Binding a helical surface of a Chryseobacterium DUF7674 protein

The target is a DUF7674 domain-containing protein from Chryseobacterium, or possibly one domain of it. Its site is a mostly helical surface where aromatic rings lie among small polar side chains and arginines.

Target sequence: MNYVQAVQEIAKAAPEIHSELRKCSTQNAYELIRIFMVQIRKVAGENEPNLLLSYLKKMNKIYKNGDTTIRNALEHTFIYSLDNVATFCNEECKKVIFNTISLDLRQIYSRQIYTSGM

Starting 70-residue minibinder: HPLVEAARRLLARIQTMTRRQVKRLDKRVARSYARLKRAGLAGETREMQDIGRKVNDRGLELRYEALAAQ

Co-folded model of the target and the binder:
Amino acid sequence: MNYVQAVQEIAKAAPEIHSELRKCSTQNAYELIRIFMVQIRKVAGENEPNLLLSYLKKMNKIYKNGDTTIRNALEHTFIYSLDNVATFCNEECKKVIFNTISLDLRQIYSRQIYTSGM
Amino acid sequence: HPLVEAARRLLARIQTMTRRQVKRLDKRVARSYARLKRAGLAGETREMQDIGRKVNDRGLELRYEALAAQ
């Protein structure tokens, strides 16, 4: 899955951010993942667990099928921000986040926690 | 509110913080948010959430700068 395919996948899951996706500079995977992460954070903060679930499943698919650039952008943008996303939502949405993200993403998240100097 | 005032002062200095300092601030903001939310302080809770987003954004900037230096 390259940049163009990742844009198409995000647009399928989140048609409401189509205009933000069109503003994303070509080939900037980090900006792309940030736009989707901001929408995920918004929906989590609005306590919309069903929509949040669907977005997280899409993020799992993008990571699983993504090329090196897409996978790196997801790790350094979305997973880096995951605690921030989870902090500002209710307990139901927190459970959706941590129960839904794939094993691959949970392993990256765990690695980042250990390296944060706790 | 004192929690909000303390977070504002730290946010004002965020450009001089290391990645580690920004991460510690992120955790402090999360704790302050939880206390404000339990107290039912909607305006202060919203402002703490906005501060938390700015702290996370700064953490991302520092991470991208480190990656670009490689």

The binder lays its third helix across the site, from target Phe88 at one end to target Tyr30 and His76 at the other, and its second helix adds contacts alongside. All structures here are computed, so every effect on binding is a prediction rather than a measurement. Each variant is compared with the parent sequence, the best design so far, from which it is made.

Tyr64Glu replaces a third-helix ring that rests against target Tyr30 and hydrogen-bonds to target Thr77. Predicted binding is reduced, and tyrosine stays. The glutamate forms a salt bridge with target Arg34, which apparently does not repay the lost packing and hydrogen bond.

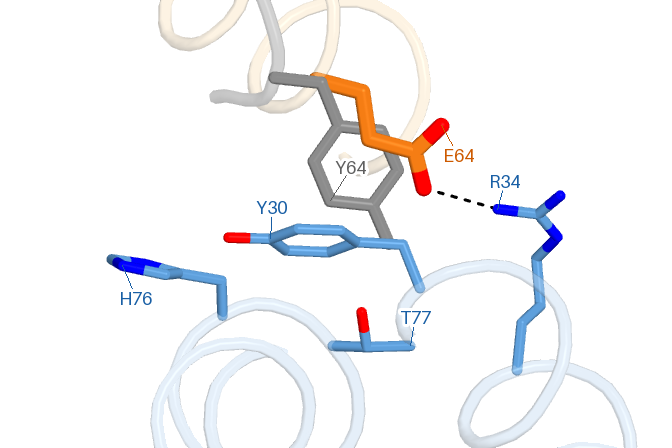
Tyr64Glu, with the old side chain in gray, the new one in orange, and target Tyr30, Arg34, His76 and Thr77 in blue. Dashes in these pictures mark polar contacts in a single prediction; only those that persist from model to model count as bonds in the text.

Leu67Gln, a turn farther along, changes a leucine lying against target His76. The variant is predicted to bind much more weakly and is dropped. It cannot be placed reliably on the target, so a preference for nonpolar cover over the histidine is only an inference.

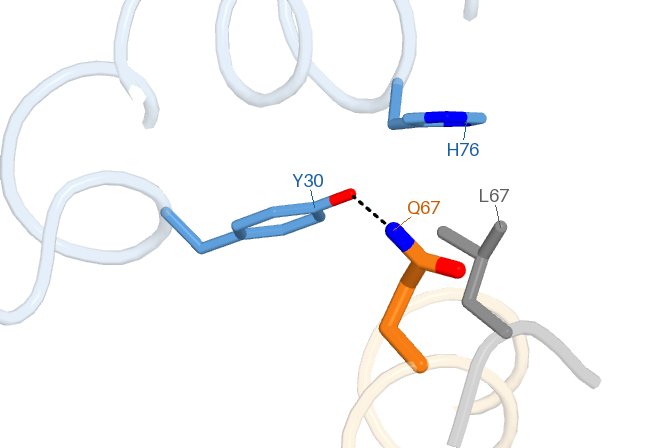
Leu67Gln beside target Tyr30 and His76.

Asp57Arg reverses the charge of a third-helix residue that forms a salt bridge with target Arg34. This is predicted to be strongly deleterious, so aspartate remains. No convincing bound arrangement emerges, plausibly because an attraction to this arginine-bearing patch has become a repulsion.

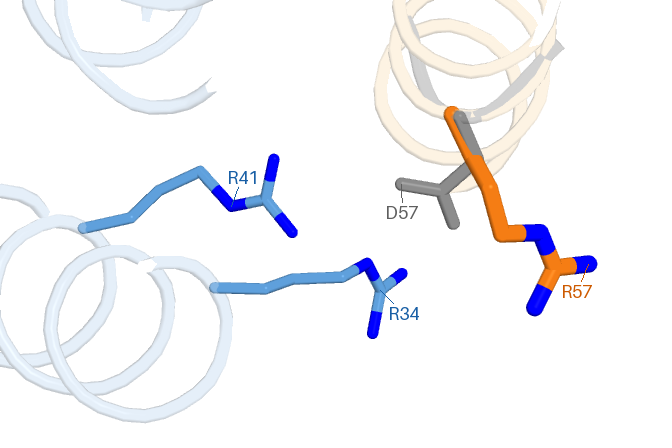
Asp57Arg laid onto the parent's pose, with target Arg34 and Arg41.

Arg63Met alters a third-helix arginine that hydrogen-bonds to target His76 and leans on both that ring and target Tyr80. The mutation is predicted to diminish binding and is not kept. Methionine still touches both rings, which suggests that the arginine's polar tip contributes something beyond packing.

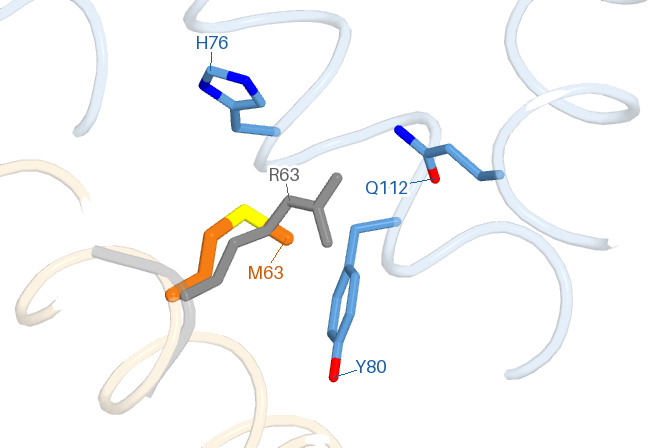
Arg63Met with target His76, Tyr80 and Gln112.

On the second helix, Lys23Gln neutralizes a lysine that sits against target Ser116. Predicted binding is sharply reduced, and lysine is retained. The variant has no well-defined position on the target. The charge may matter, but the modest serine contact does not explain so large an effect.

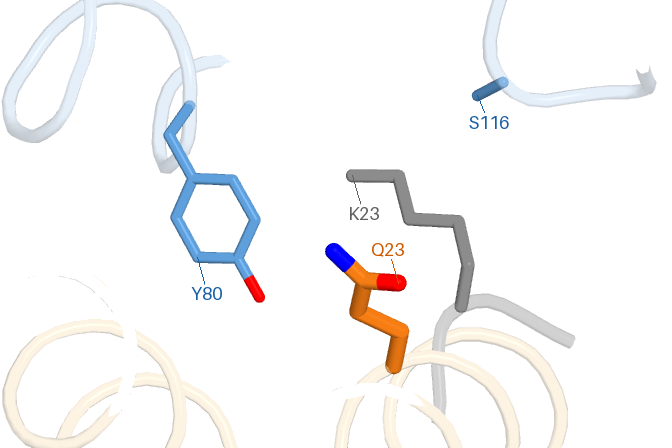
Lys23Gln near target Tyr80 and Ser116.

Leu60Asn changes the middle of the third helix's binding face, where leucine nestles against target Thr77 and Tyr80. It is predicted to be very harmful and is discarded. There is no dependable model of the complex, but a polar amide is probably a poor substitute for leucine against a threonine methyl and a tyrosine ring.

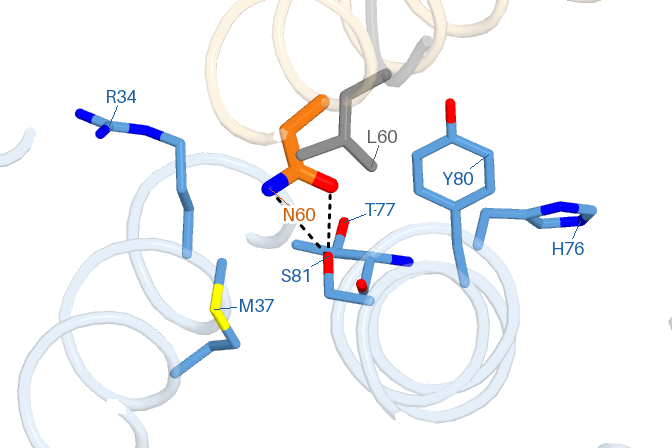
Leu60Asn among target Met37, Thr77, Tyr80 and Ser81.

Gly59Leu adds a side chain next door, where glycine only grazes target Tyr80. The mutation is predicted to boost binding and enters the parent sequence. Leucine also just brushes Tyr80, and binder Arg63 loses its packing against target His76, so the contacts do not explain the gain. Replacing a flexible glycine with a good helix former may steady the third helix.

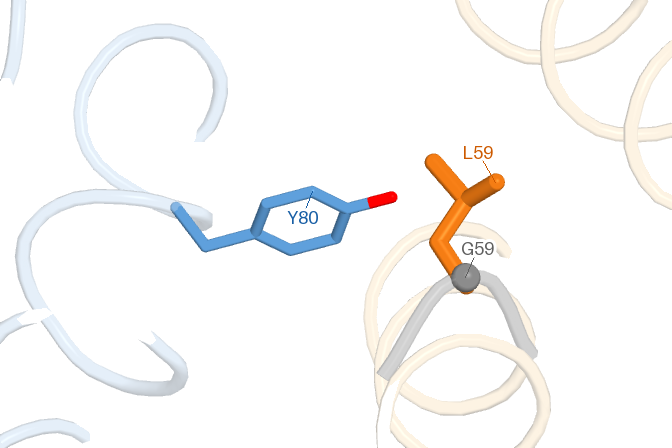
Gly59Leu next to target Tyr80.

Ala30Met lengthens a second-helix residue that now makes only glancing contact with target Thr87. This variant is predicted to bind more weakly, leaving the parent sequence as it is. Methionine reaches target Asp83 and Thr87, and binder Leu59 settles onto target Tyr80, but binder Asn56 loses its packing against target Ser81. The added bulk may shift the binder at the expense of its central fit.

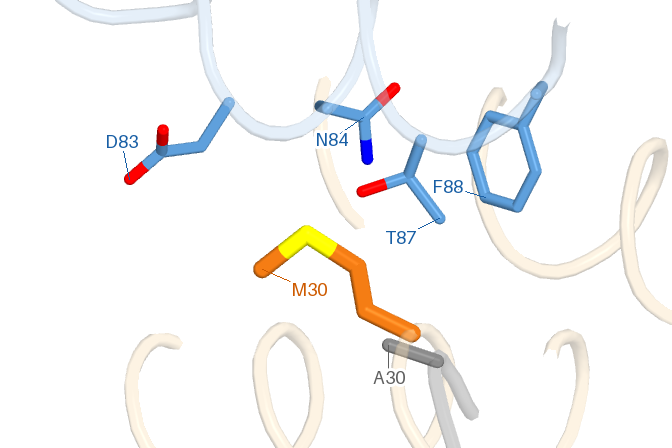
Ala30Met with target Asp83, Asn84, Thr87 and Phe88.

Tyr64Arg puts a positive charge in place of the ring that contacts target Tyr30 and Thr77. Predicted binding is greatly reduced, and the variant is set aside. Arginine still lies against Tyr30, but the Thr77 hydrogen bond goes, as does the packing of binder Asn56 on target Ser81. Target Arg34, which glutamate could reach from here, may make a positive charge especially unwelcome.

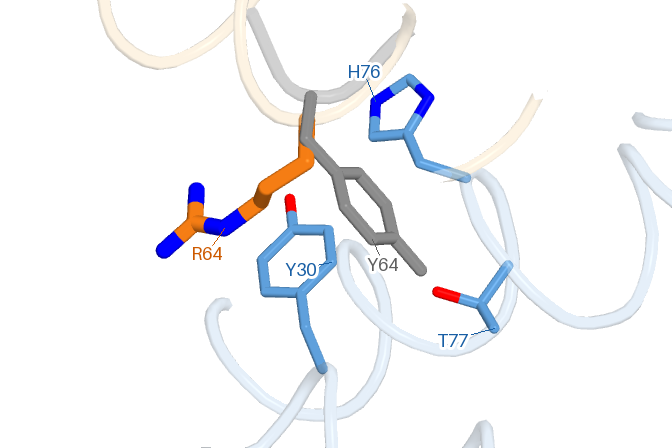
Tyr64Arg beside target Tyr30, His76 and Thr77.

Arg63Gln substitutes a shorter, neutral side chain for the arginine that hydrogen-bonds to target His76 and rests on target Tyr80. It is predicted to be highly deleterious and is not carried forward. The binder's placement becomes uncertain. Polarity alone seems insufficient here, and arginine's reach or charge probably matters too.

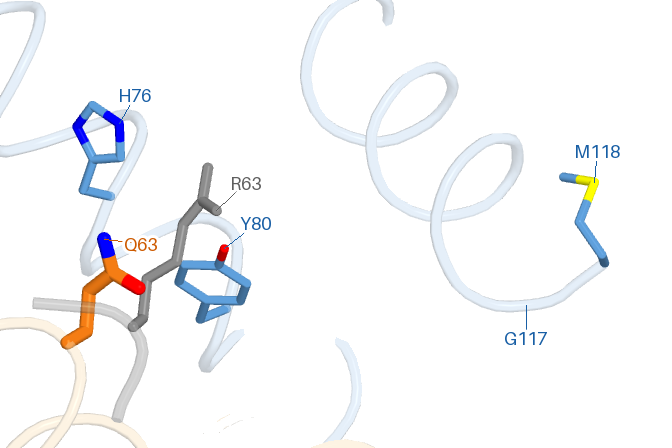
Arg63Gln with target His76, Tyr80, Gly117 and Met118.

Gln49Arg changes a residue early in the third helix that lies against target Phe88. The variant is predicted to bind more tightly and becomes the parent sequence. Arginine keeps the Phe88 contact, while binder Arg53 gains a hydrogen bond to the backbone of target Arg41. A long side chain with a flat, cationic tip suits an aromatic neighbor and may seat this end of the helix better.

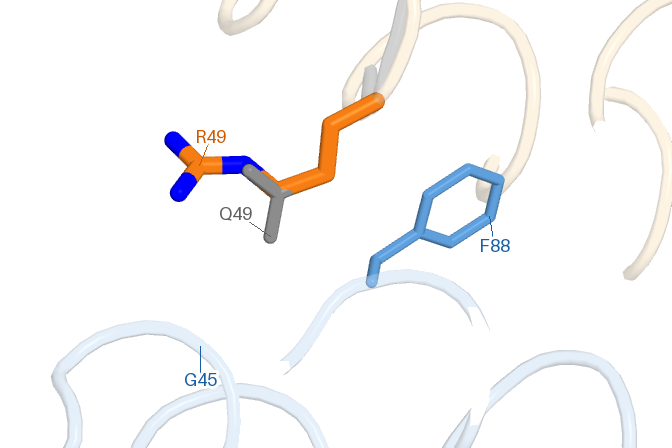
Gln49Arg near target Gly45 and Phe88.

Asn56Gln extends a third-helix amide that hydrogen-bonds to target Ser81 and fits against both it and target Asn84. Predicted binding is essentially unchanged, so asparagine stays. Glutamine hydrogen-bonds instead to target Arg41 and the Asn84 backbone, while binder Arg53 and Leu60 pick up contacts with target Phe88 and Arg34, respectively. However, binder Asp26 and the backbone of binder Gly52 lose their hydrogen bonds to Asn84. One polar network seems to have been traded for another of similar worth.

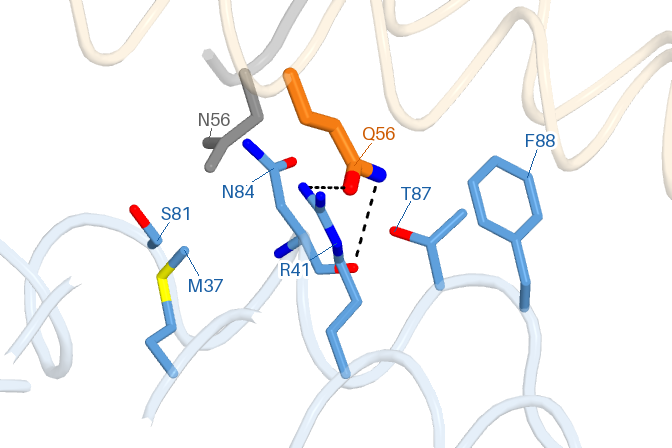
Asn56Gln among target Arg41, Ser81, Asn84 and Phe88.

Arg53Tyr replaces a third-helix arginine that lies along target Arg41 and hydrogen-bonds to its backbone, with the two positive charges close together. Predicted binding is improved, and the mutation joins the parent sequence. Tyrosine preserves the packing and hydrogen bond and also meets target Phe88. Binder Val29 now touches Phe88 too, and binder Arg49 contacts target Gly45 and hydrogen-bonds to its backbone, although binder Asp26 lets go of target Asn84. Relief of repulsion and fuller enclosure of the phenylalanine are the likely reasons for the gain.

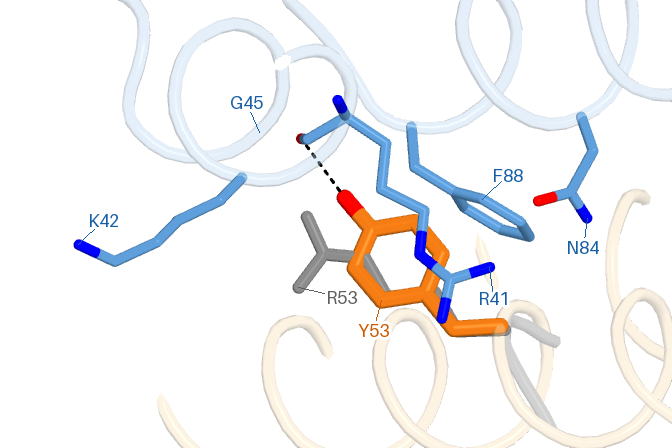
Arg53Tyr with target Arg41, Lys42, Gly45 and Phe88.

Leu60Ala trims the leucine seated on target Thr77 and Tyr80 to a methyl group. This is predicted to diminish binding severely, and leucine is kept. Alanine makes no lasting contact with the target. Binder Val29 also leaves target Phe88, and binder Arg63 loses its hydrogen bond to target His76. Taken with the asparagine variant, this suggests that the position needs both bulk and nonpolar character.

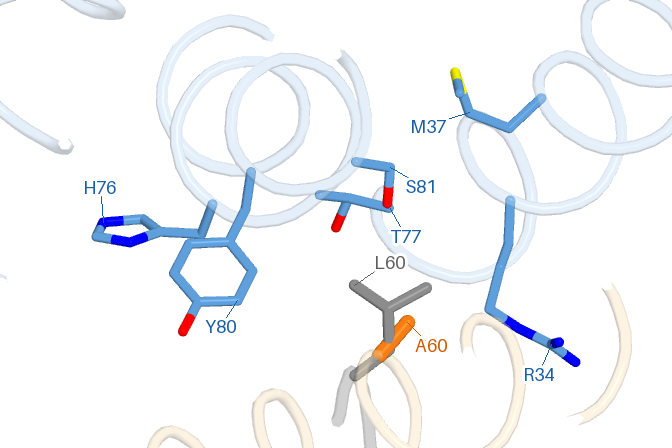
Leu60Ala among target Met37, His76, Thr77 and Tyr80.

Tyr64Pro places proline in the helix where tyrosine meets target Tyr30 and Thr77. The variant is predicted to bind far more weakly and is dropped. Proline has no persistent partner, and the contacts around target His76 rearrange: binder Leu67 comes away, binder Glu65 moves in, and binder Arg63 switches its hydrogen bond to the histidine's backbone. Besides removing the aromatic ring, proline probably distorts the helix, since it has no backbone amide hydrogen to donate.

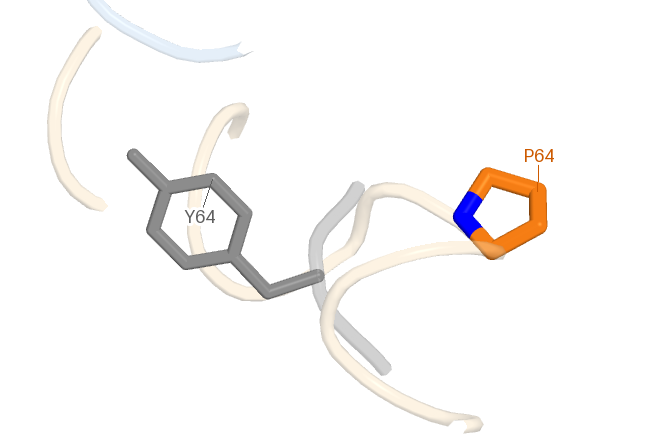
Tyr64Pro with the old binder laid onto the new pose and no target residue close enough to draw.

Arg63Val puts a short, branched side chain where arginine spans target His76 and Tyr80. It is predicted to be very harmful, so arginine remains. Valine touches Tyr80 but cannot hydrogen-bond to His76. Binder Tyr33 and Leu59 gain packing on target Thr87 and Tyr80, while binder Val29 and Arg49 lose theirs on target Phe88 and Gly45. Methionine's milder predicted loss, though in an earlier parent, fits the idea that both length and a hydrogen-bonding tip count here.

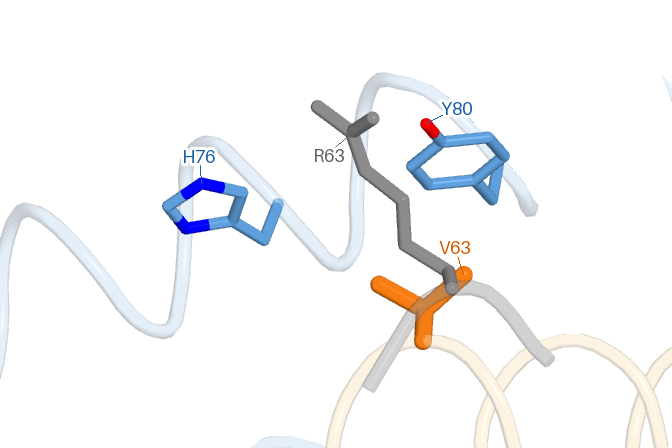
Arg63Val beside target His76 and Tyr80.

Tyr64Leu swaps the ring on target Tyr30, along with its hydroxyl bond to target Thr77, for an aliphatic side chain. Predicted binding is reduced, and the parent sequence stands. Leucine maintains the Tyr30 contact but offers Thr77 no hydrogen bond. Tyrosine's advantage over all these replacements is probably that it does both jobs.

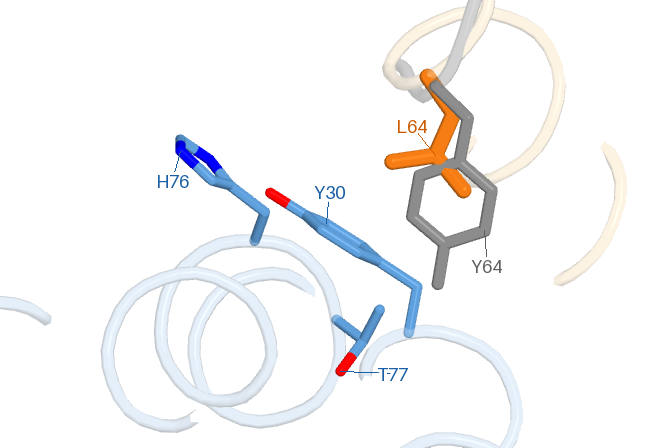
Tyr64Leu with target Tyr30, His76 and Thr77.

Asn56Asp introduces a negative charge, with little change of shape, at the residue nestled against target Ser81 and Asn84. The mutation is predicted to be neutral and is not adopted. Aspartate keeps the same packing and the Ser81 hydrogen bond. As with glutamine, the position appears to accept a related side chain that can still find a hydrogen-bonding partner.

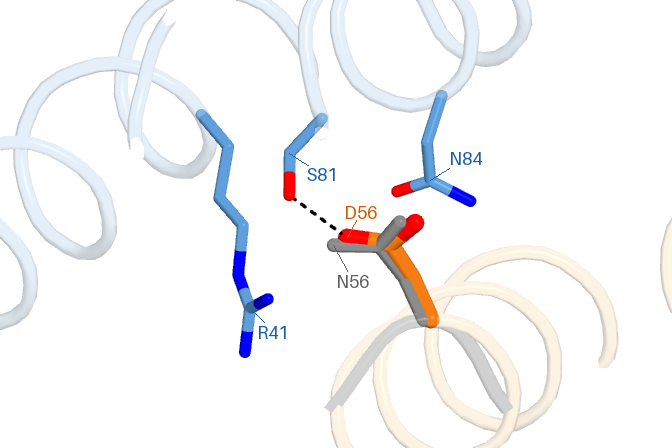
Asn56Asp near target Arg41, Ser81 and Asn84.

The best design overall is Gln49Arg + Arg53Tyr + Gly59Leu. It is predicted to bind much more tightly than the starting design, and its interface is modeled with confidence.

Final sequence: HPLVEAARRLLARIQTMTRRQVKRLDKRVARSYARLKRAGLAGETREMRDIGYKVNDRLLELRYEALAAQ

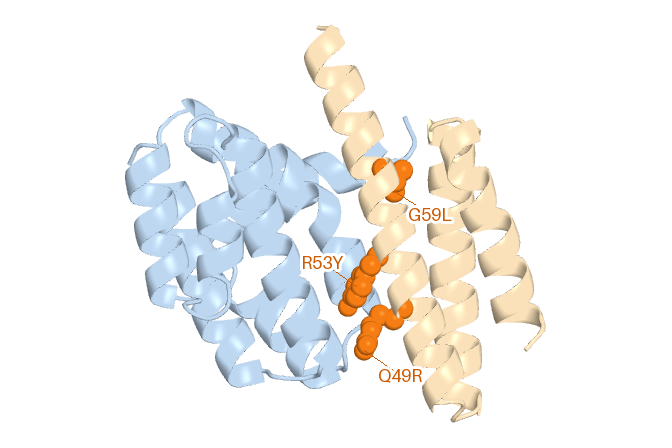
The final complex, with the target in pale blue, the binder in pale orange, and the side chains changed by Gln49Arg + Arg53Tyr + Gly59Leu as orange spheres.

For this target, the predictions favor an interface carried mainly by the binder's third helix. At its center they call for a bulky nonpolar residue, Leu60, against target Thr77 and Tyr80. Toward one end, they prefer side chains that both pack and hydrogen-bond: Arg63 across target His76 and Tyr80, and Tyr64 across target Tyr30 and Thr77, with nonpolar Leu67 also covering His76. At the other end, they favor binder Arg49 and Tyr53, which flank target Phe88 and hydrogen-bond to the target backbone, with second-helix Val29 and Tyr33 touching the same ring.

Among the other binder positions, the predictions favor leucine over glycine at 59 and lysine over glutamine at 23, although the contacts explain neither preference. Position 56 accepts asparagine, aspartate or glutamine. Acidic Asp57 suits the target's arginines, pairing with Arg34 in the starting model and Arg41 in the final one. The changes to avoid, on these predictions, are positive charge at binder positions 53, 57 or 64, small or polar replacements at 60, glutamine at 67, shorter neutral side chains at 63, methionine's extra bulk at 30, and loss of the tyrosine at 64, including to a helix-breaking proline.